Researcher: The target, an ArsR family transcriptional regulator from a Thermoproteota archaeon, is: MKGEASKYDYRVVYSLRRSWIRRNVLKFLVSIHPEPSYPQEIARRIGARSTDVLGALRGSSKRYKSTFSLVKLGLVEVLSSSDWPKKLYRATELGIKVWREFIEESQAD

The starting nanobody, numbered sequentially rather than by an antibody scheme, is: QVQLVESGGGLVQAGGTLKLSCAASGSDFSRRLMAWYRQAPGKQRELVASIFGDSFTNYADSVKGRFTISKDNAENTLYLRMNSLKPEDTAVYYCKATLFGTTGAEDYWGQGTQVTVSS

Co-folded model of the target and the binder:
Amino acid sequence: MKGEASKYDYRVVYSLRRSWIRRNVLKFLVSIHPEPSYPQEIARRIGARSTDVLGALRGSSKRYKSTFSLVKLGLVEVLSSSDWPKKLYRATELGIKVWREFIEESQAD
Amino acid sequence: QVQLVESGGGLVQAGGTLKLSCAASGSDFSRRLMAWYRQAPGKQRELVASIFGDSFTNYADSVKGRFTISKDNAENTLYLRMNSLKPEDTAVYYCKATLFGTTGAEDYWGQGTQVTVSS
């Protein structure tokens, strides 16, 4: 199904279709929701490097444009606070909904 | 509901070592954000160290290199090993657990254990 012309519908599908790392980061985070994770754990669980996971989450200067990152697209949120200043990452409600729809469309064949 | 009970505080000479323990209830201990806070007389409670998962840690600058946070998931126990103790480390030390739920995070606090460092 092709999304409406909202700012994230086609960019979301494009982002996930173009990156194995983004798909599997989102998949893992959805699977553990509402619990967060951190890049090293995510990398271990999906079989990727931590730097690539961070790129999928927030972007990097070379390989992962931030405009397609999971955080910028609103599929993943960053958790930090005064008692946990390092960043943790969790799937948003939107991220769960998008992943569910992405799986349904990929299996419609 | 999480319950937290700290132990291991006491009186120690400057330069000494203490190991604090925090026994936690519940079956999801390995996924909790756990932290140690301290409060000295007349001061606000401050973060000392925190741990998420097995080894994702953070330390206040004042304790880096001297204190080590760790946990034992099999015993549902959080630890703080304090080396090279200084009089300014004198405080009540509190264990904190944060559980992440769909509606937000829930915080639980222990009752505290007194650490007194004399010169």

Where do they meet?

Modeller: All structures and outcomes here are computed, with nothing measured in an assay. The target offers a loop bearing Glu35, Pro36 and Tyr38, a helix bearing Glu41, Arg44 and Arg45, and a loop bearing Asp83 and Trp84, flanked by strand residues Leu79 and Leu88. The binder meets these with all three CDRs and some framework.

Researcher: Would you expect p.Ser50Gln with p.Phe52Asn, in CDR2, to loosen the binder's hold?

Modeller: Yes, it is predicted to loosen greatly. Ser50 rests against target Trp84, and Phe52 against target Pro36, Tyr38, Trp84 and Leu88. The mutant has no reliable placement. Small, polar asparagine probably suits that hydrophobic patch poorly, though the changes cannot be separated.

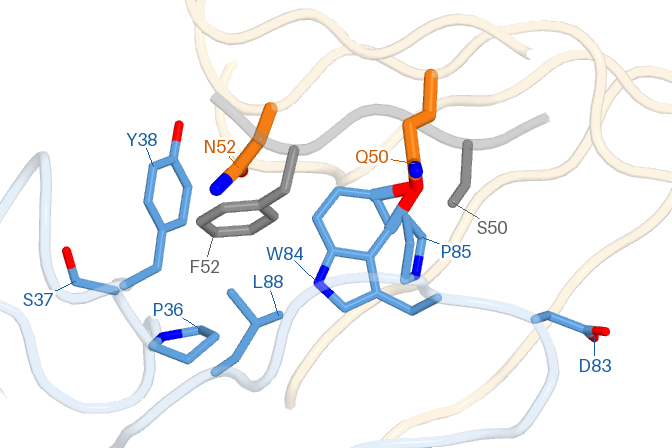
Binder p.Ser50Gln and p.Phe52Asn near target Tyr38 and Trp84, with old side chains gray, new ones orange and target residues blue. The close-ups each come from a single predicted structure, whose polar contacts are dashed; the text goes by what most predictions agree on, which may be fewer bonds.

Researcher: Is p.Phe56Tyr, also in CDR2, expected to increase affinity?

Modeller: No, little difference is expected. Tyrosine keeps the ring's contacts with target Tyr38, Trp84 and Lys86, reaches Leu88 and hydrogen-bonds to the Lys87 backbone, without evident benefit.

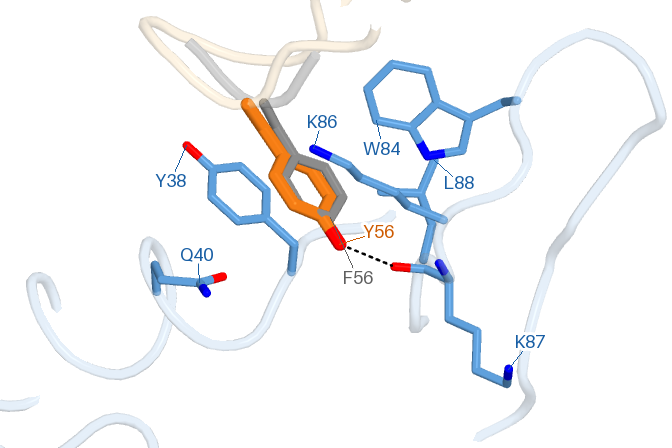
Binder p.Phe56Tyr with target Tyr38, Trp84, Lys86 and Lys87.

Researcher: What is the expected outcome of p.Phe100Val in CDR3?

Modeller: Binding is likely much impaired relative to the baseline. Phe100 lies against target Pro36, Leu79 and Leu88, whereas the valine mutant finds no dependable pose. Valine is presumably too short to span them.

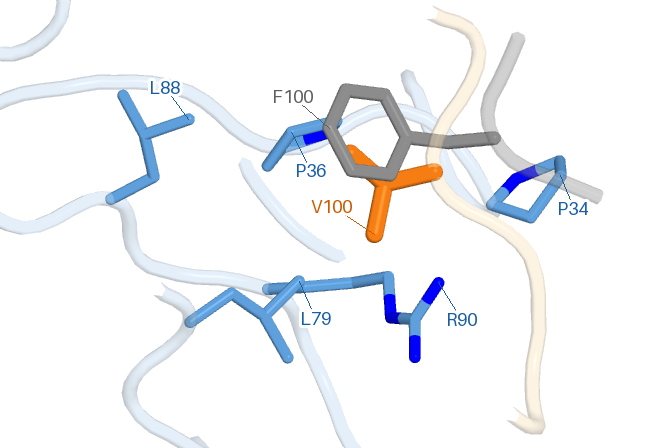
Binder p.Phe100Val with target Pro36, Leu79 and Leu88.

Researcher: Which way does p.Phe100Leu push predicted binding?

Modeller: Downward. Leucine still touches target Pro36 and Leu79 but misses Leu88, and binder Gly101 loses its backbone hydrogen bond to target Arg90. The milder loss than with valine suggests that size matters here.

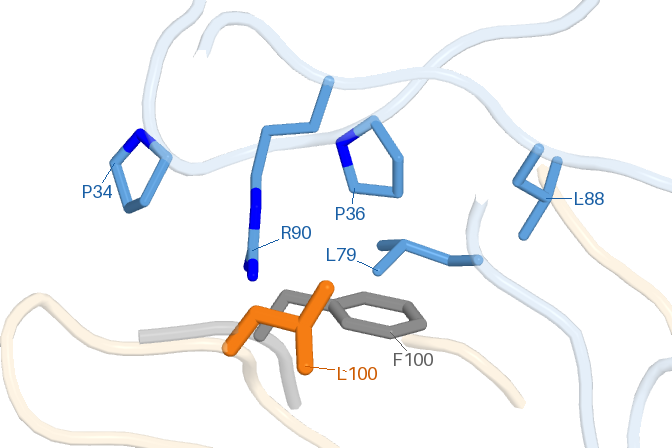
Binder p.Phe100Leu with target Pro36, Leu79, Leu88 and Arg90.

Researcher: Does p.Ile51Phe in CDR2 give better predicted affinity than the baseline?

Modeller: No, about equal. Either side chain only grazes target Trp84. Binder Phe52 gains contact with target Ser37, and binder Asp54 a salt bridge to target Arg44, with no net advantage.

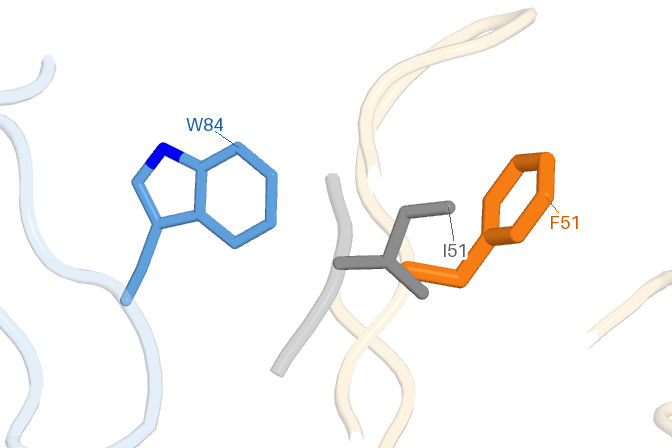
Binder p.Ile51Phe with target Trp84.

Researcher: Would you expect p.Thr57Ile in CDR2 with p.Thr98Val in CDR3 to loosen the hold?

Modeller: No, the modelled hold tightens, and this mutant becomes the baseline. Ile57 keeps threonine's backbone hydrogen bond to target Lys86. Thr98 only brushes target Asp83, while Val98 settles against Trp84. The backbones of binder Asp54 and Ser55 now bond to target Tyr38, although the Phe52 contact with Trp84 and the Gly101 bond to Arg90 disappear. A nonpolar side chain beside tryptophan plausibly helps, but neither change can take sole credit.

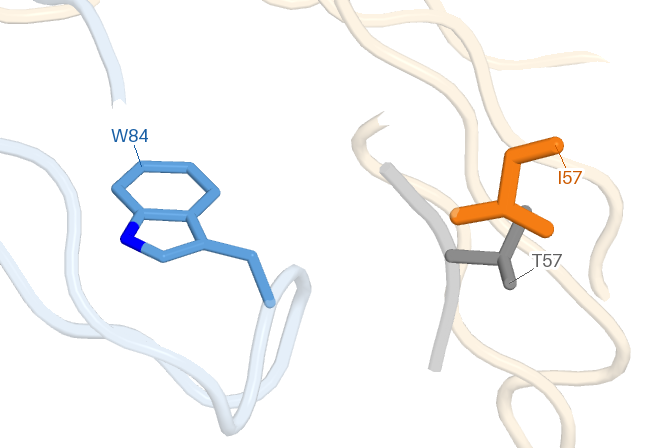
Binder p.Thr57Ile with target Trp84.

Researcher: Is p.Phe52Ile with p.Thr102Val, in CDR3, expected to increase affinity?

Modeller: No, a decrease is expected. Ile52 retains target Tyr38 and Leu88 and gains Trp84, but gives up Pro36. Val102 touches target Pro34 just as threonine does. Binder Arg31 also loses its salt bridge to target Glu35. I suspect the missing ring, though the pairing leaves that open.

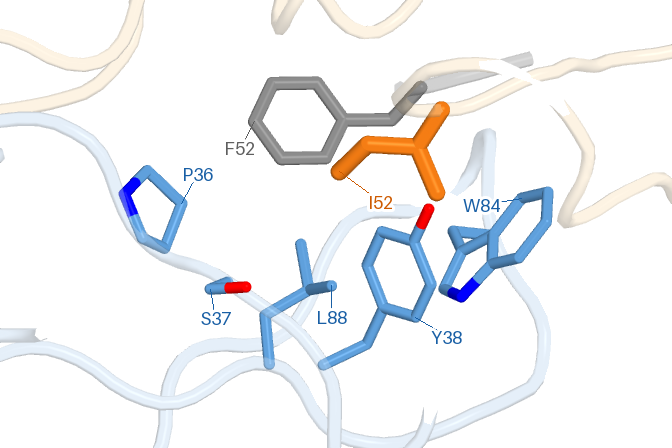
Binder p.Phe52Ile with target Pro36, Tyr38, Trp84 and Leu88.

Researcher: What outcome do you expect from p.Arg31Lys, in CDR1, with p.Phe56Tyr?

Modeller: Likely impaired binding. Lys31 touches target Glu35 without arginine's salt bridge. Tyr56 bonds to the target's Lys87 backbone but leaves Trp84, and binder Asp54 and Ser55 lose their bonds to target Tyr38. A change tolerated earlier may behave differently in new company.

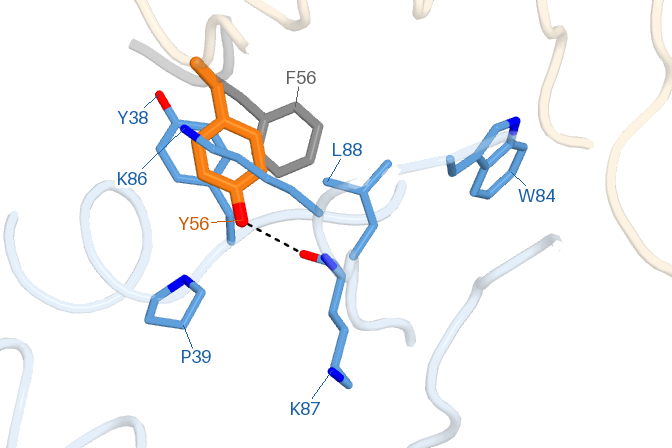
Binder p.Phe56Tyr with target Tyr38, Trp84 and Lys87.

Researcher: In which direction does p.Asn58Tyr in CDR2 move predicted binding?

Modeller: Down. Asn58 touches target Pro85, and tyrosine adds Lys86. However, binder Arg31 loses its salt bridge to target Glu35, and binder Asp54 and Ser55 their bonds to target Tyr38. The larger ring may unsettle the fit elsewhere.

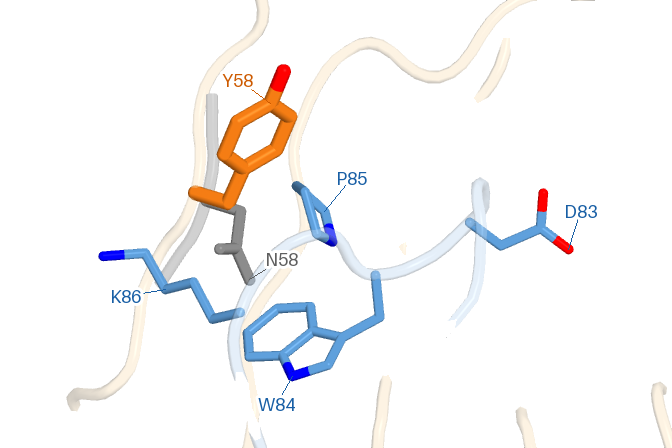
Binder p.Asn58Tyr with target Pro85 and Lys86.

Researcher: Does p.Arg31Lys alone improve predicted affinity?

Modeller: No, it is about equal. Lysine preserves both the packing and the salt bridge with target Glu35, so either positive side chain seems to serve.

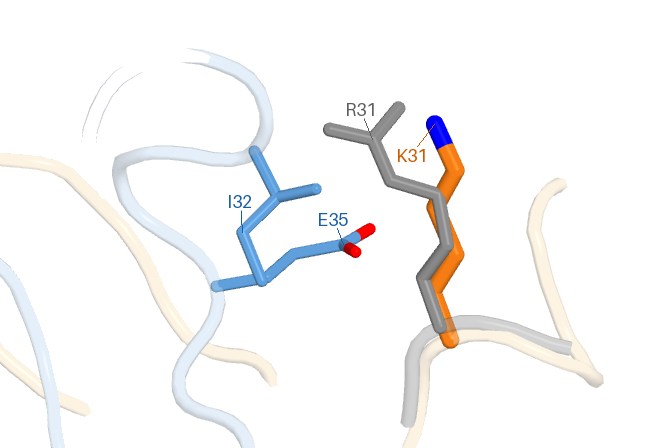
Binder p.Arg31Lys with target Ile32 and Glu35.

Researcher: Would you expect p.Ser55Arg in CDR2 to loosen the hold?

Modeller: Yes, the predicted hold is far looser. Ser55's backbone bond to target Tyr38 gives way to an arginine close to target Arg44, also positive. The binder shifts, parting its Arg31 from target Glu35 and its Phe52 from target Leu88. Bulk and repulsion could both contribute.

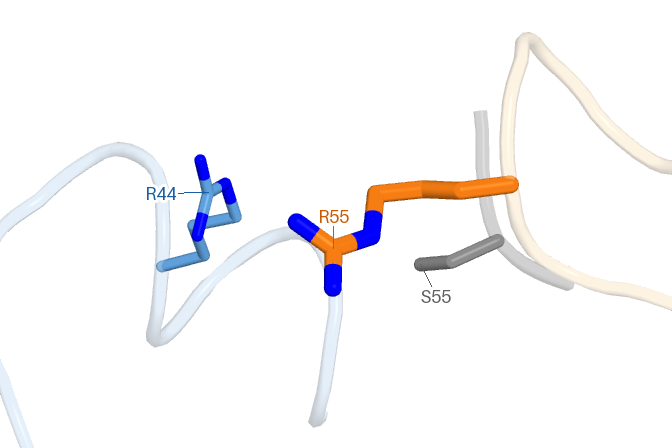
Binder p.Ser55Arg with target Arg44, the old binder overlaid on the new pose.

Researcher: Is p.Ser55Arg combined with p.Phe56Tyr expected to raise affinity?

Modeller: No, a large decrease is expected. Arg55 again sits near target Arg44 in a shifted pose. Tyr56 keeps target Tyr38 and Trp84 but loses Lys86, Lys87 and Leu88, offering no rescue.

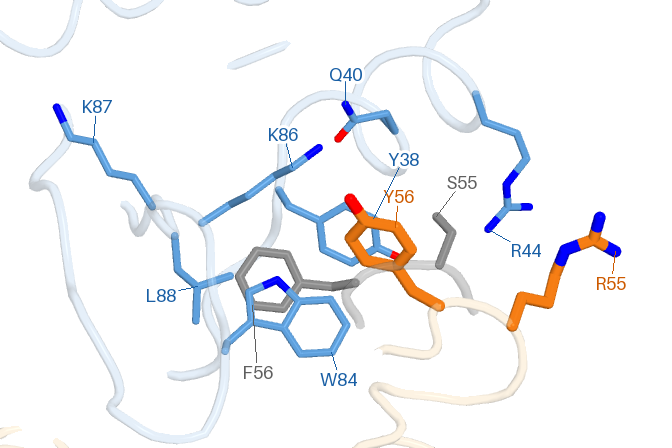
Binder p.Ser55Arg and p.Phe56Tyr with target Tyr38, Arg44 and Trp84.

Researcher: What is the expected outcome of p.Gly53Ser with p.Ser55Arg, both in CDR2?

Modeller: Likely impaired relative to the baseline. Gly53 hardly meets target Tyr38, whereas Ser53 hydrogen-bonds to Glu35, and Arg55 forms salt bridges with target Glu35 and Glu41. But the pose shifts, separating binder Arg31 from Glu35 and binder Phe52 from Tyr38. Even with acidic partners, arginine appears to disrupt this loop's seating.

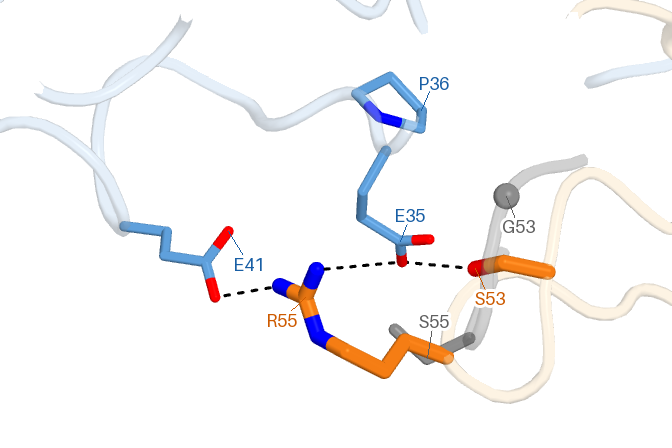
Binder p.Gly53Ser and p.Ser55Arg with target Glu35 and Glu41, the old binder overlaid on the new pose.

Researcher: Where does p.Arg31Lys with p.Thr102Val push predicted binding?

Modeller: Nowhere much. Lys31 touches target Glu35 without the salt bridge, so that bridge looks dispensable. Val102 keeps the contact with target Pro34, and its tolerance here points toward Ile52 as the earlier problem.

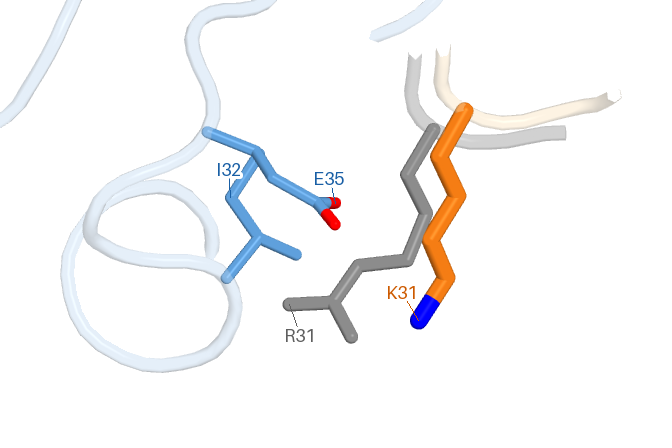
Binder p.Arg31Lys with target Ile32 and Glu35.

Researcher: Does p.Asp54Glu with p.Ser55Gly, in CDR2, give better predicted affinity?

Modeller: No, poorer. Both positions lose their backbone bonds to target Tyr38. The longer Glu54 pairs with target Arg45, while Gly55 finds no lasting partner. Binder Arg32 takes over target Glu35 from Arg31. The new salt bridges apparently fail to compensate.

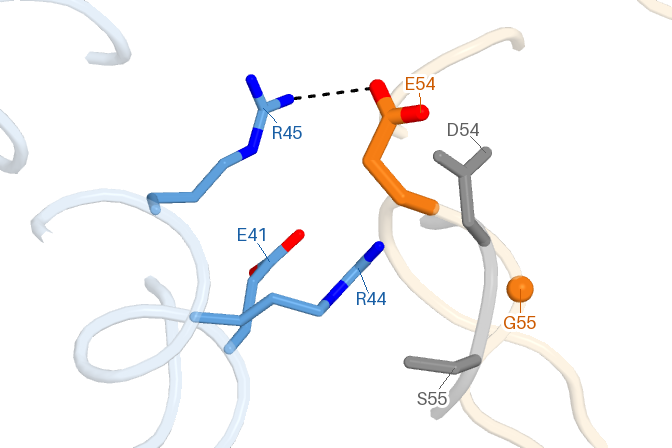
Binder p.Asp54Glu and p.Ser55Gly with target Glu41, Arg44 and Arg45, the old binder overlaid on the new pose.

Researcher: Would you expect p.Phe52Trp to loosen the hold?

Modeller: Yes, it is predicted to loosen sharply. Tryptophan keeps target Pro36 and Leu88 and gains Trp84, but loses Tyr38, as do the backbones of binder Asp54 and Ser55. With smaller replacements also faring badly, this spot seems to suit phenylalanine's particular shape.

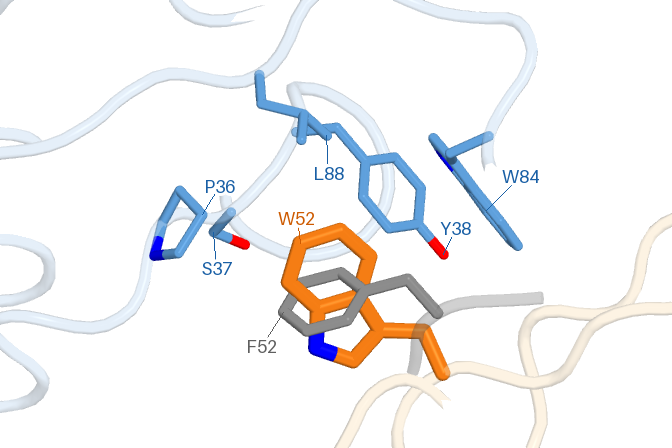
Binder p.Phe52Trp with target Pro36, Tyr38, Trp84 and Leu88.

Researcher: Is p.Phe56Gly expected to increase affinity?

Modeller: Yes, an increase is expected, making this the baseline. Phe56's packing against target Tyr38, Trp84, Lys86, Lys87 and Leu88 vanishes. Instead, the Gly56 backbone bonds to Tyr38, while binder Asp54 loses its own bond there. Binder Arg32 replaces Arg31 at target Glu35, and binder Leu33 reaches target Asp83. Glycine's smallness and flexibility may let CDR2 seat better.

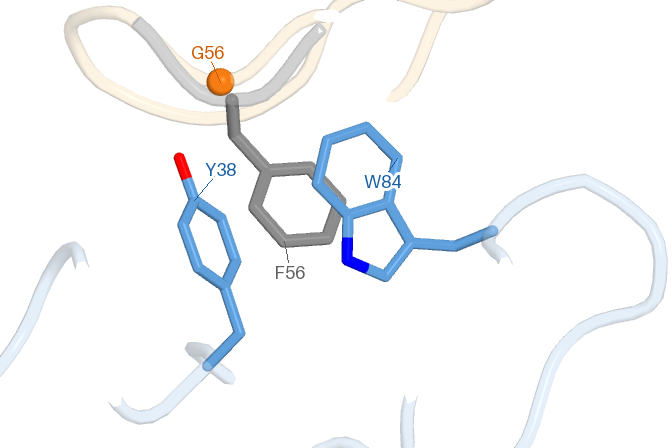
Binder p.Phe56Gly with target Tyr38 and Trp84, the old binder overlaid on the new pose.

Researcher: What outcome is expected for p.Gly56Leu with p.Phe100Tyr?

Modeller: Binding is likely far weaker than the baseline's. Leu56 trades the backbone bond to target Tyr38 for packing on Tyr38 and Trp84. Tyr100 keeps target Pro36 but exchanges Glu35 for Leu79. Binder Arg31 and Arg32 lose their salt bridges to target Glu41 and Glu35. Either the restored bulk or the added hydroxyl could be responsible.

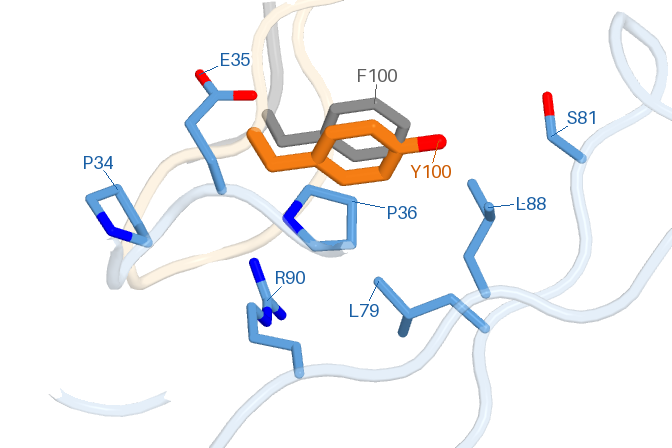
Binder p.Phe100Tyr with target Glu35, Pro36 and Leu79.

Researcher: Which design is best overall?

Modeller: The one carrying p.Phe56Gly, p.Thr57Ile and p.Thr98Val: QVQLVESGGGLVQAGGTLKLSCAASGSDFSRRLMAWYRQAPGKQRELVASIFGDSGINYADSVKGRFTISKDNAENTLYLRMNSLKPEDTAVYYCKAVLFGTTGAEDYWGQGTQVTVSS

It is predicted to bind far better than the start, with moderate confidence in the interface.

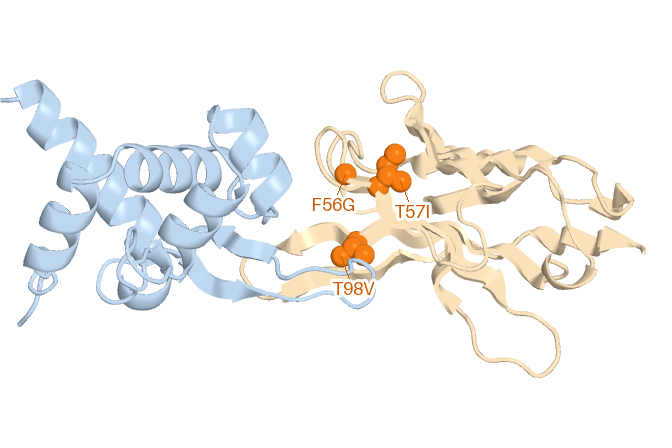
The final complex, target pale blue and binder pale orange, with side chains that differ from the start as orange spheres.

Researcher: What does this target want from a binder?

Modeller: The predictions favor phenylalanine at binder position 52, against target Pro36, Tyr38, Trp84 and Leu88, and at 100, beside target Glu35 and Pro36. They favor a compact CDR2, with Gly56 offering its backbone to target Tyr38 and with Asp54 and Ser55 meeting target Arg44. Ile57 and Val98 are favored as a pair, although neither has a clear contact in the final model.

Around that core, binder Arg31, Arg32 and Lys96 complement target Glu41, Glu35 and Asp83, respectively, although the individual worth of those bridges is unsettled. The predictions argue against shrinking either phenylalanine, or placing tryptophan at 52, arginine at 55 or tyrosine at 58. Extra contacts from a larger side chain seem to count for little when the surrounding loops lose their fit.